Engineer: A glycine on one helix leaves room beside a leucine and an isoleucine, with positive side chains nearby. That is our site on a bacterial anti-sigma factor antagonist.

The target sequence is MLFASLVQKVMNPNPMKVHVDKDTVVVTGVTELVAANSFAFRDQVRATMSDSQRHIEIDLSGIHFIDSSGLGALIGLHKTTRGRNGLVRLLNPTPQVEQILQLTRTSRLFEVVKRAATSLPPA

The starting nanobody is QVQLQESGGGLVQAGGSLRLTCALSERIFSDYDVGWFRQPPGKEREFVASLGPRTGIPHYTDSVKGRFTISRDNAENTLYLQMNSLKTEDTAVYYCAAGVEGFFYHEDFILYWGQGTQVTVSS

In silico complex, binder last:
Amino acid sequence: MLFASLVQKVMNPNPMKVHVDKDTVVVTGVTELVAANSFAFRDQVRATMSDSQRHIEIDLSGIHFIDSSGLGALIGLHKTTRGRNGLVRLLNPTPQVEQILQLTRTSRLFEVVKRAATSLPPA
Amino acid sequence: QVQLQESGGGLVQAGGSLRLTCALSERIFSDYDVGWFRQPPGKEREFVASLGPRTGIPHYTDSVKGRFTISRDNAENTLYLQMNSLKTEDTAVYYCAAGVEGFFYHEDFILYWGQGTQVTVSS
């Protein structure tokens, strides 16, 4: 019983989190955007949008690679927000993901936000 | 607002020719593939032809190679599809489209669609 419950927790990794902040759907905890999860990712984000949301904000800091299916999911979300006169904001894409967006010339479809590190206090 | 407007469809006998025209807004031409899809009666929409944004290198589905020619008038931001030696199998609604460069053959990467123009080829 206890081991079965513990195995259940390990076999269900921390899922991405999707929540609403006013007119924006906010997505965190995404660790990959590839063929294995891109449809579920897109569908869950869209399912969280009610008529009150028109923007999507995605924290990409944990993703080091996307394939064409992952890019297609981001394009699909761009189309969704465009139909609502909103945008998709991509926070802190890794250098690898940023390169993919530039090579495919898709970075202009999104609001790419890179938060510069502020001065760190002395350790 | 991006707009795509097709014209030039109609009824034609097999072996005949038609030229489709698509007026595209100026802002999408520098970064997107442009081209044509078609939807035959009772079938899924399928890729026909595309041009890249800068090189002008055309791509065609196998069934239209040698018969169809895609071209662009850069001064007028107009896309053409010259269709020669038409067959009854070419009967479809033809859609002008703009999509992510290098991914035009995939509907998921099409950003903008025209309304479609009917082409009917009679025997």

Analyst: Structures and binding verdicts here are all computed, with nothing measured. Numbering is sequential along each chain. Every mutation is in the nanobody, and each candidate is compared with the baseline, the best design so far.

Engineer: What about p.Asp31Pro/p.Ile110Met? In CDR1, Asp31 forms a salt bridge with target Arg108; in CDR3, Ile110's backbone hydrogen-bonds to target Lys79.

Analyst: The pair is predicted to destabilize the complex, and no reliable pose emerges. Proline cannot form that salt bridge, which may contribute.

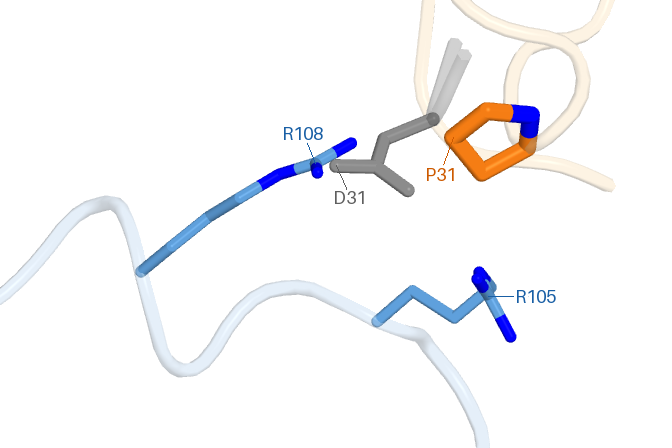
p.Asp31Pro near target Arg105 and Arg108, with the old side chain gray, the new orange and the target blue. Dashes in these pictures mark polar contacts in a single prediction; the discussion ignores those that don't recur across predictions.

Engineer: And p.Leu111Pro/p.Tyr112Met? Both CDR3 residues hydrogen-bond to target Arg82, Leu111 through its backbone, and Leu111 also rests against target Leu109.

Analyst: Strong destabilization is predicted, with the placement uncertain. Proline may distort the backbone, while methionine lacks tyrosine's hydroxyl.

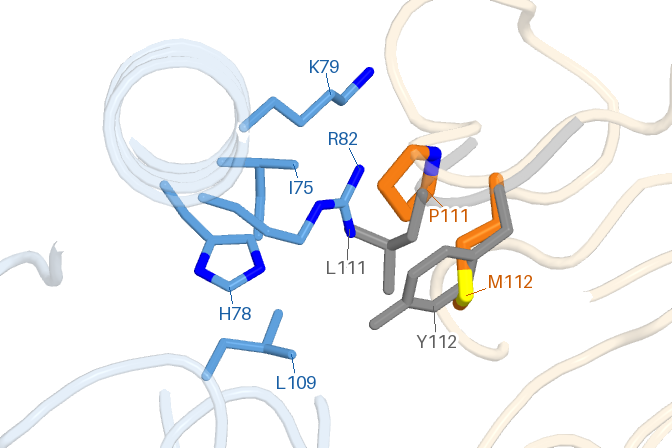
p.Leu111Pro/p.Tyr112Met overlaid on the earlier pose, near target Arg82 and Leu109.

Engineer: In CDR3, Phe103 lies against target Thr104 and Glu107 grazes target Lys79. What does p.Phe103Arg/p.Glu107Lys do?

Analyst: It is predicted to destabilize the complex greatly. The pose is unresolved, but adding positive charge against an already positive site plausibly causes repulsion.

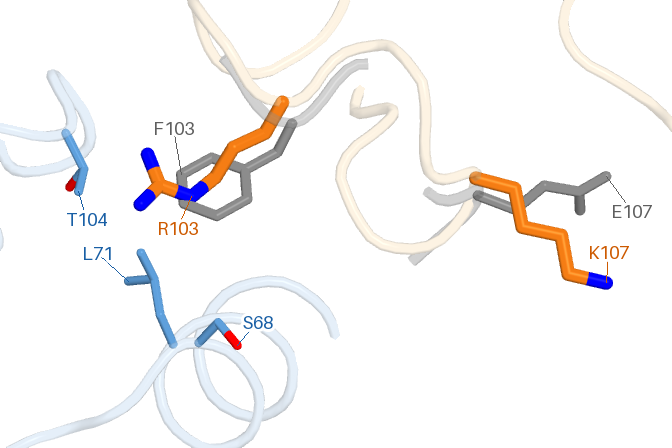
p.Phe103Arg/p.Glu107Lys with target Ser68, Leu71 and Thr104.

Engineer: How about p.Tyr32Leu? This CDR1 tyrosine only brushes target Leu109.

Analyst: This is predicted to stabilize the complex and becomes the baseline. Leu32 skims target Arg108, while Asp31 and Arg54 lose packing against target Arg108 and Arg105, respectively. The contacts don't explain the gain.

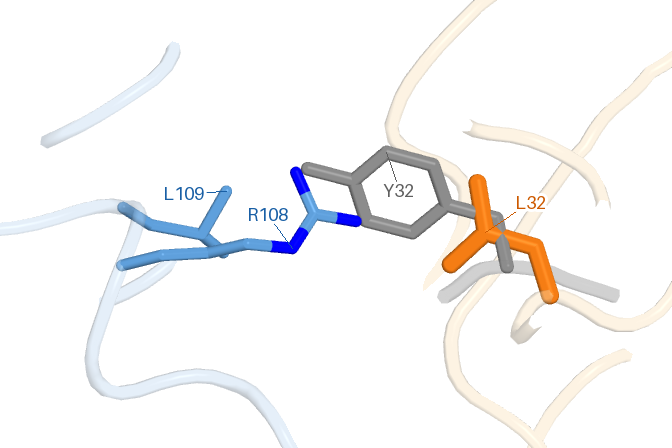
p.Tyr32Leu beside target Arg108 and Leu109.

Engineer: Consider p.Asp31Tyr/p.Phe109Met. Asp31 pairs with target Arg108, and CDR3's Phe109 nestles against target Ser68, Leu71, Gly72 and Ile75.

Analyst: The prediction is a much less stable complex, without a trustworthy pose. Either the lost charge or the lost ring could matter, since a flat ring suits the space over a glycine.

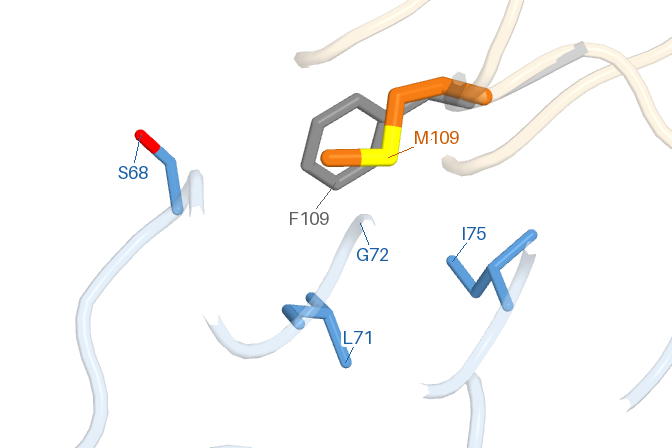
p.Phe109Met against target Ser68, Leu71, Gly72 and Ile75.

Engineer: What of p.Glu107Asn/p.Phe109Leu/p.Leu111Val? The originals touch target Lys79 lightly, the Gly72 patch, and target Arg82 and Leu109, respectively.

Analyst: Together they are predicted to destabilize it severely, leaving no dependable pose. The smaller hydrophobic side chains may underfill the surface.

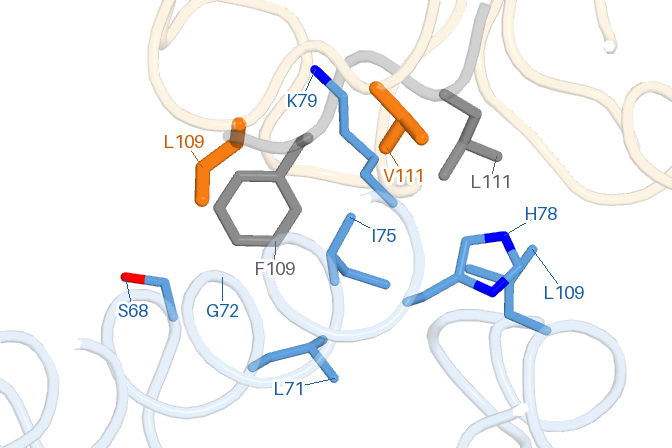
p.Phe109Leu/p.Leu111Val near target Leu71, Ile75 and Leu109.

Engineer: And p.Leu32Val/p.Tyr112Asn? Leu32 skims target Arg108; Tyr112 leans on target Arg82.

Analyst: A large loss of stability is predicted. Val32 keeps the glancing contact, but Asn112 hardly reaches Arg82, perhaps giving up packing with no charge to compensate.

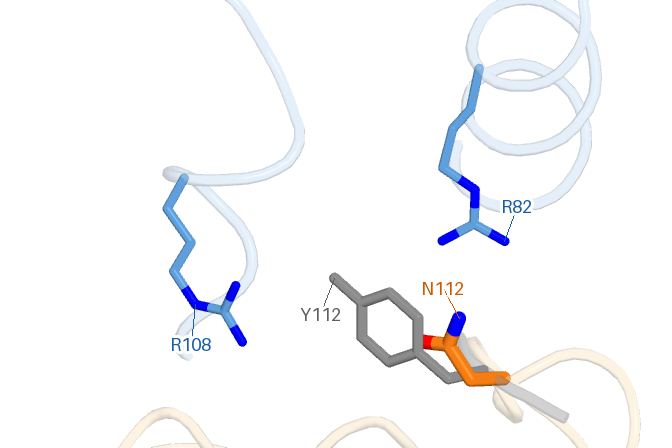
p.Tyr112Asn with target Arg82 and Arg108.

Engineer: CDR1's Ile28 grazes target Arg108, and Ile110's backbone holds target Lys79. How does p.Ile28Val/p.Ile110Gln fare?

Analyst: It is predicted to destabilize the complex markedly, with no clear pose. Glutamine could make the same backbone bond, so the contacts leave this unexplained.

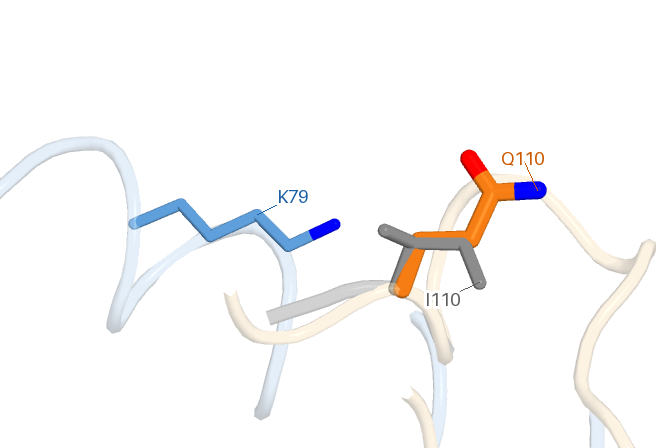
p.Ile110Gln beside target Lys79.

Engineer: What about p.Asp108Glu/p.Phe109Ile? CDR3's Asp108 has a salt bridge to target Arg42 and a backbone bond to target Lys79; Phe109 covers target Gly72.

Analyst: Predicted stability falls sharply, and the pose is uncertain. The charge survives, so the acid's extra length or isoleucine's branched shape may fit poorly.

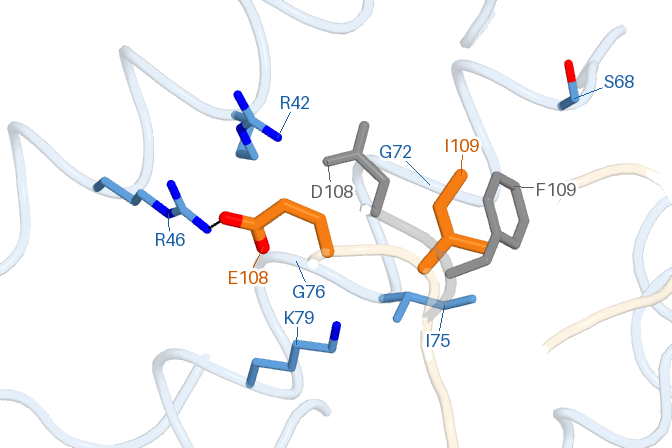
p.Asp108Glu/p.Phe109Ile near target Arg42, Gly72, Ile75 and Lys79.

Engineer: And p.Ile57Arg/p.Tyr112Asp? Ile57 in CDR2 has no consistent target contact, while Tyr112 leans on target Arg82.

Analyst: The pair is predicted to stabilize the complex, and both carry forward. Asp112 forms a salt bridge with Arg82, and the nanobody's Phe29 now meets target Arg108. Arg57 makes no lasting contact, so charge pairing is the likelier cause, though it isn't isolated.

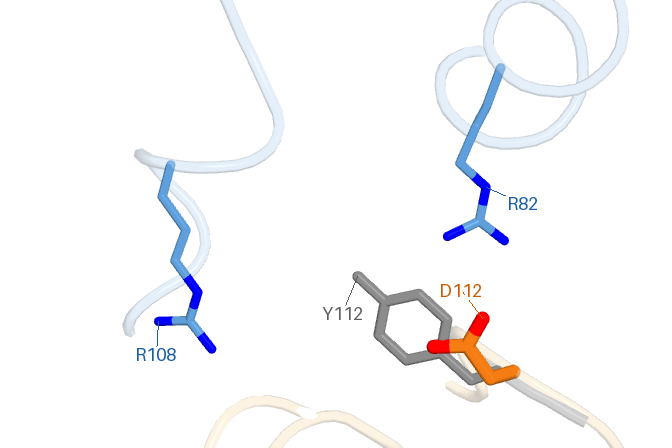
p.Tyr112Asp with target Arg82 and Arg108.

Engineer: Glu107's backbone now hydrogen-bonds to target Lys79, and Asp112 pairs with target Arg82. What follows from p.Glu107Gln/p.Asp112Trp?

Analyst: Substantial destabilization is predicted. Gln107 only brushes Lys79, Trp112 packs against Arg82, and Phe29 loses its contact. Bulk apparently cannot make up for the missing acids.

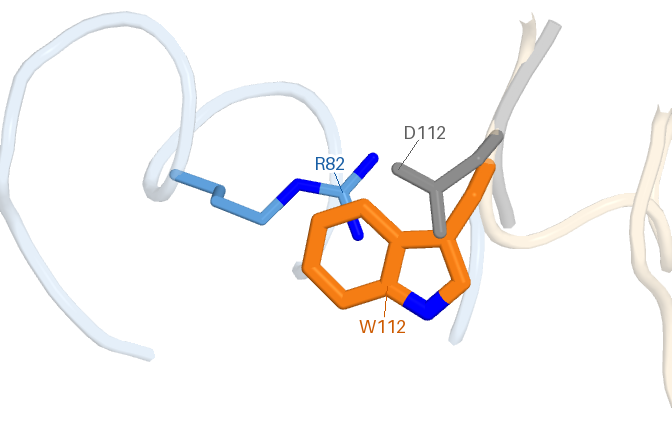
p.Asp112Trp beside target Arg82.

Engineer: Take p.Phe29Gly/p.Arg54Lys/p.Phe109Asp. CDR1's Phe29 contacts target Arg108, CDR2's Arg54 sits near the like-charged target Arg105, and Phe109 covers the Gly72 patch.

Analyst: These are predicted to destabilize the complex heavily, and no convincing pose remains. Two rings disappear, and burying aspartate on a nonpolar patch is probably costly.

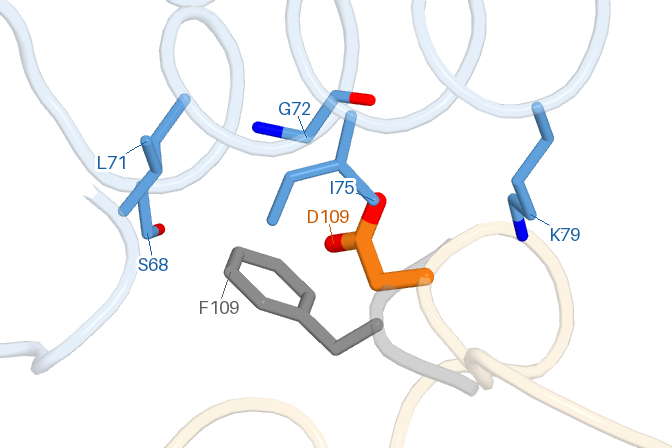
p.Phe109Asp overlaid on the earlier pose, against target Leu71, Gly72 and Ile75.

Engineer: What about p.Ser30Asp, at a CDR1 position without a stable target contact?

Analyst: The complex is predicted to be less stable. Asp30 finds no partner either, so contacts offer no reason, but extra negative charge alone seems insufficient.

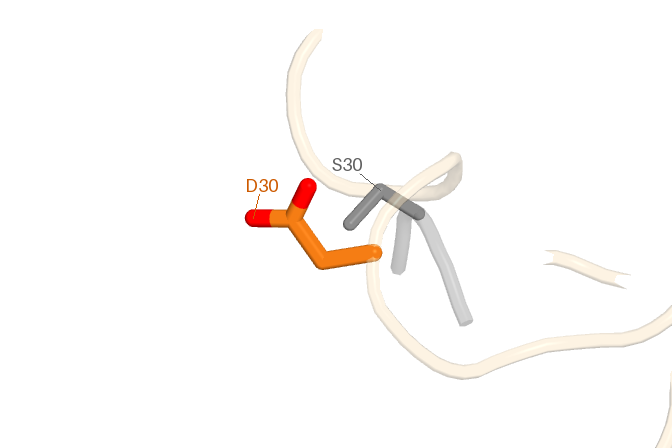
p.Ser30Asp, with no target residue close enough to draw.

Engineer: And p.Pro53Val/p.Pro58Thr/p.His106Asn? Neither these CDR2 prolines nor the CDR3 histidine consistently touches the target.

Analyst: Stabilization is predicted, so all three join the baseline. The replacements make no steady contact, but the nanobody's Gln1 now packs against target Arg82, and Arg54 against target Arg105. The loops may settle differently; no single mutation can be credited.

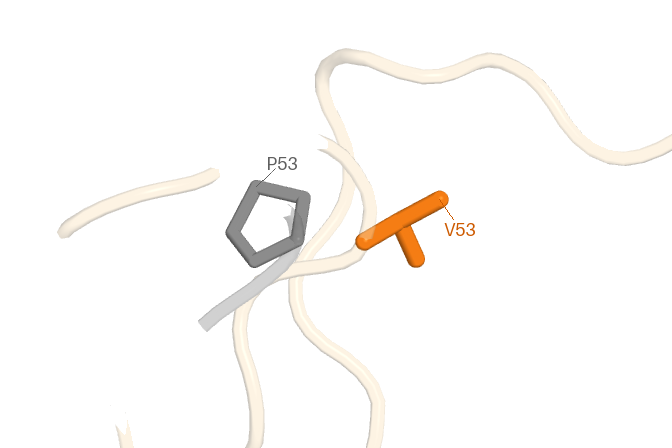
p.Pro53Val, with no target residue within drawing range.

Engineer: How does p.Phe29Leu/p.Asp112Asn compare? Phe29 rests on target Arg108, and Asp112 pairs with target Arg82.

Analyst: It is predicted to destabilize the complex. Leu29 keeps the packing, while Asn112 scarcely meets Arg82. Asparagine is nearly aspartate's shape, which points toward the lost charge.

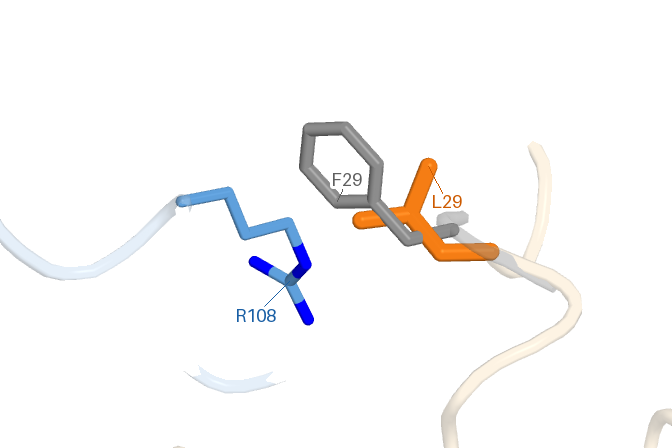
p.Phe29Leu against target Arg108.

Engineer: And p.Asp31Glu/p.Asp112Tyr? Asp31 packs against target Arg105 and Arg108, forming a salt bridge with the latter; Asp112 pairs with target Arg82.

Analyst: Here the predicted stability drops. Glu31 keeps its bridge but loses packing on Arg108, Tyr112 offers Arg82 only packing, and Gln1 and Arg54 lose theirs. The missing Arg82 bridge may again contribute.

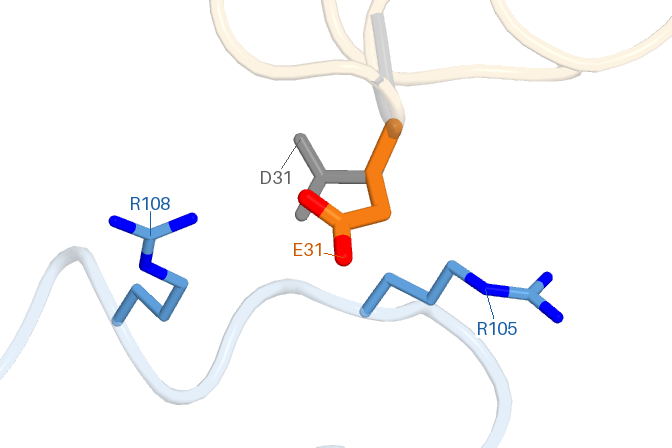
p.Asp31Glu near target Arg105 and Arg108.

Engineer: What about p.Leu32Val/p.Leu111Ile? Leu32 skims target Arg108; Leu111 touches target Leu109 and bonds through its backbone to target Arg82.

Analyst: The pair is predicted to destabilize it strongly. Ile111 keeps the bond but loses Leu109, suggesting that shape matters. Val32's contact is unchanged, yet it appeared in an earlier large loss and may share responsibility.

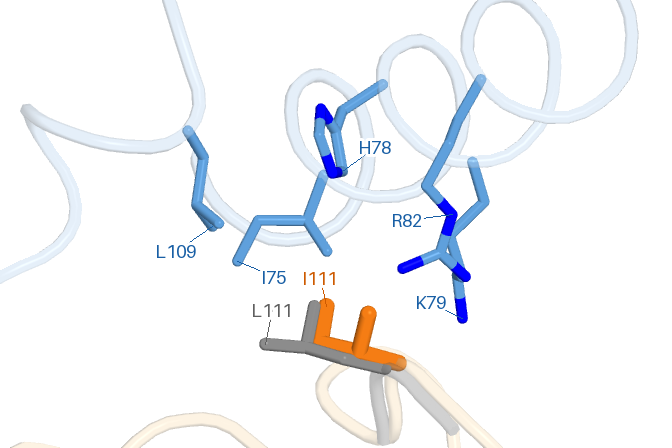
p.Leu111Ile near target Ile75, Arg82 and Leu109.

Engineer: And p.Arg54Ser/p.Phe103Leu? Arg54 packs against target Arg105 despite their like charges, and Phe103 against target Thr104.

Analyst: A far less stable complex is predicted. Ser54 just grazes Arg105 and Leu103 loses steady contact, although the nanobody's Ser30 gains a hydrogen bond to Arg105. Lost packing probably outweighs any relief from repulsion.

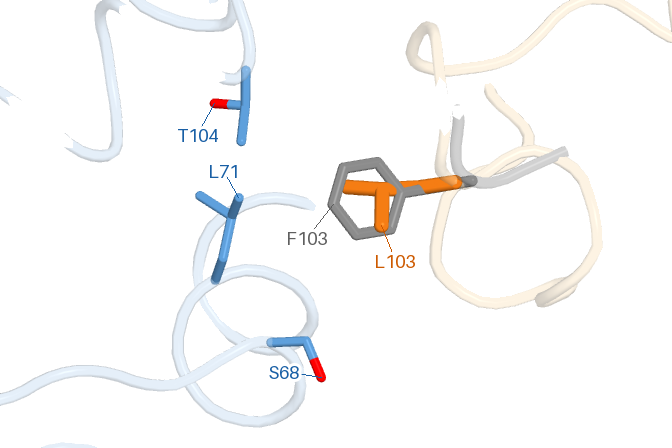
p.Phe103Leu near target Ser68, Leu71 and Thr104.

Engineer: Which design is best overall?

Analyst: The one carrying p.Tyr32Leu/p.Pro53Val/p.Ile57Arg/p.Pro58Thr/p.His106Asn/p.Tyr112Asp. It is predicted to form a much more stable complex than the start, with a confidently modelled interface.

Its sequence is QVQLQESGGGLVQAGGSLRLTCALSERIFSDLDVGWFRQPPGKEREFVASLGVRTGRTHYTDSVKGRFTISRDNAENTLYLQMNSLKTEDTAVYYCAAGVEGFFYNEDFILDWGQGTQVTVSS

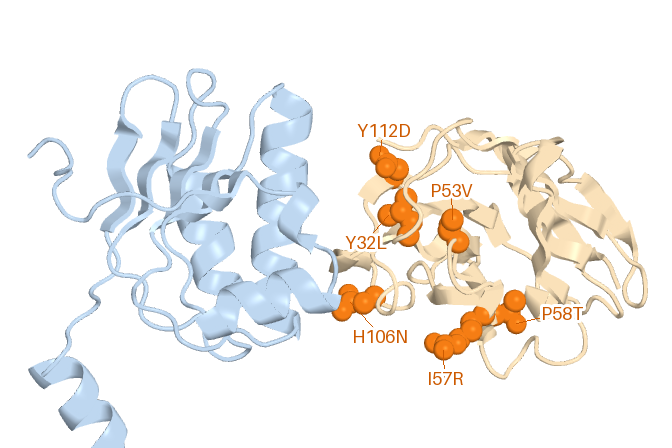
The final complex, with the target pale blue, the nanobody pale orange and side chains differing from the start as orange spheres.

Engineer: So what does this target want from a binder?

Analyst: The predictions favor a hydrophobic CDR3 core: Phe109 over target Leu71, Gly72 and Ile75, Leu111 against target Leu109, and Val100 and Phe103 against target Thr106 and Thr104. Around it, they favor acids facing arginines, with Asp31, Glu101 and Asp112 meeting target Arg108, Arg105 and Arg82, respectively. The backbone at nanobody positions 108, 110 and 111 should stay placed to hydrogen-bond with target Lys79 and Arg82.

They disfavor replacing the CDR3 phenylalanines, reshaping Leu111, neutralizing Asp112, putting positive charges at 103 and 107, or adding an unpartnered acid at 30. Most mutations came in groups, so these individual preferences remain inferences.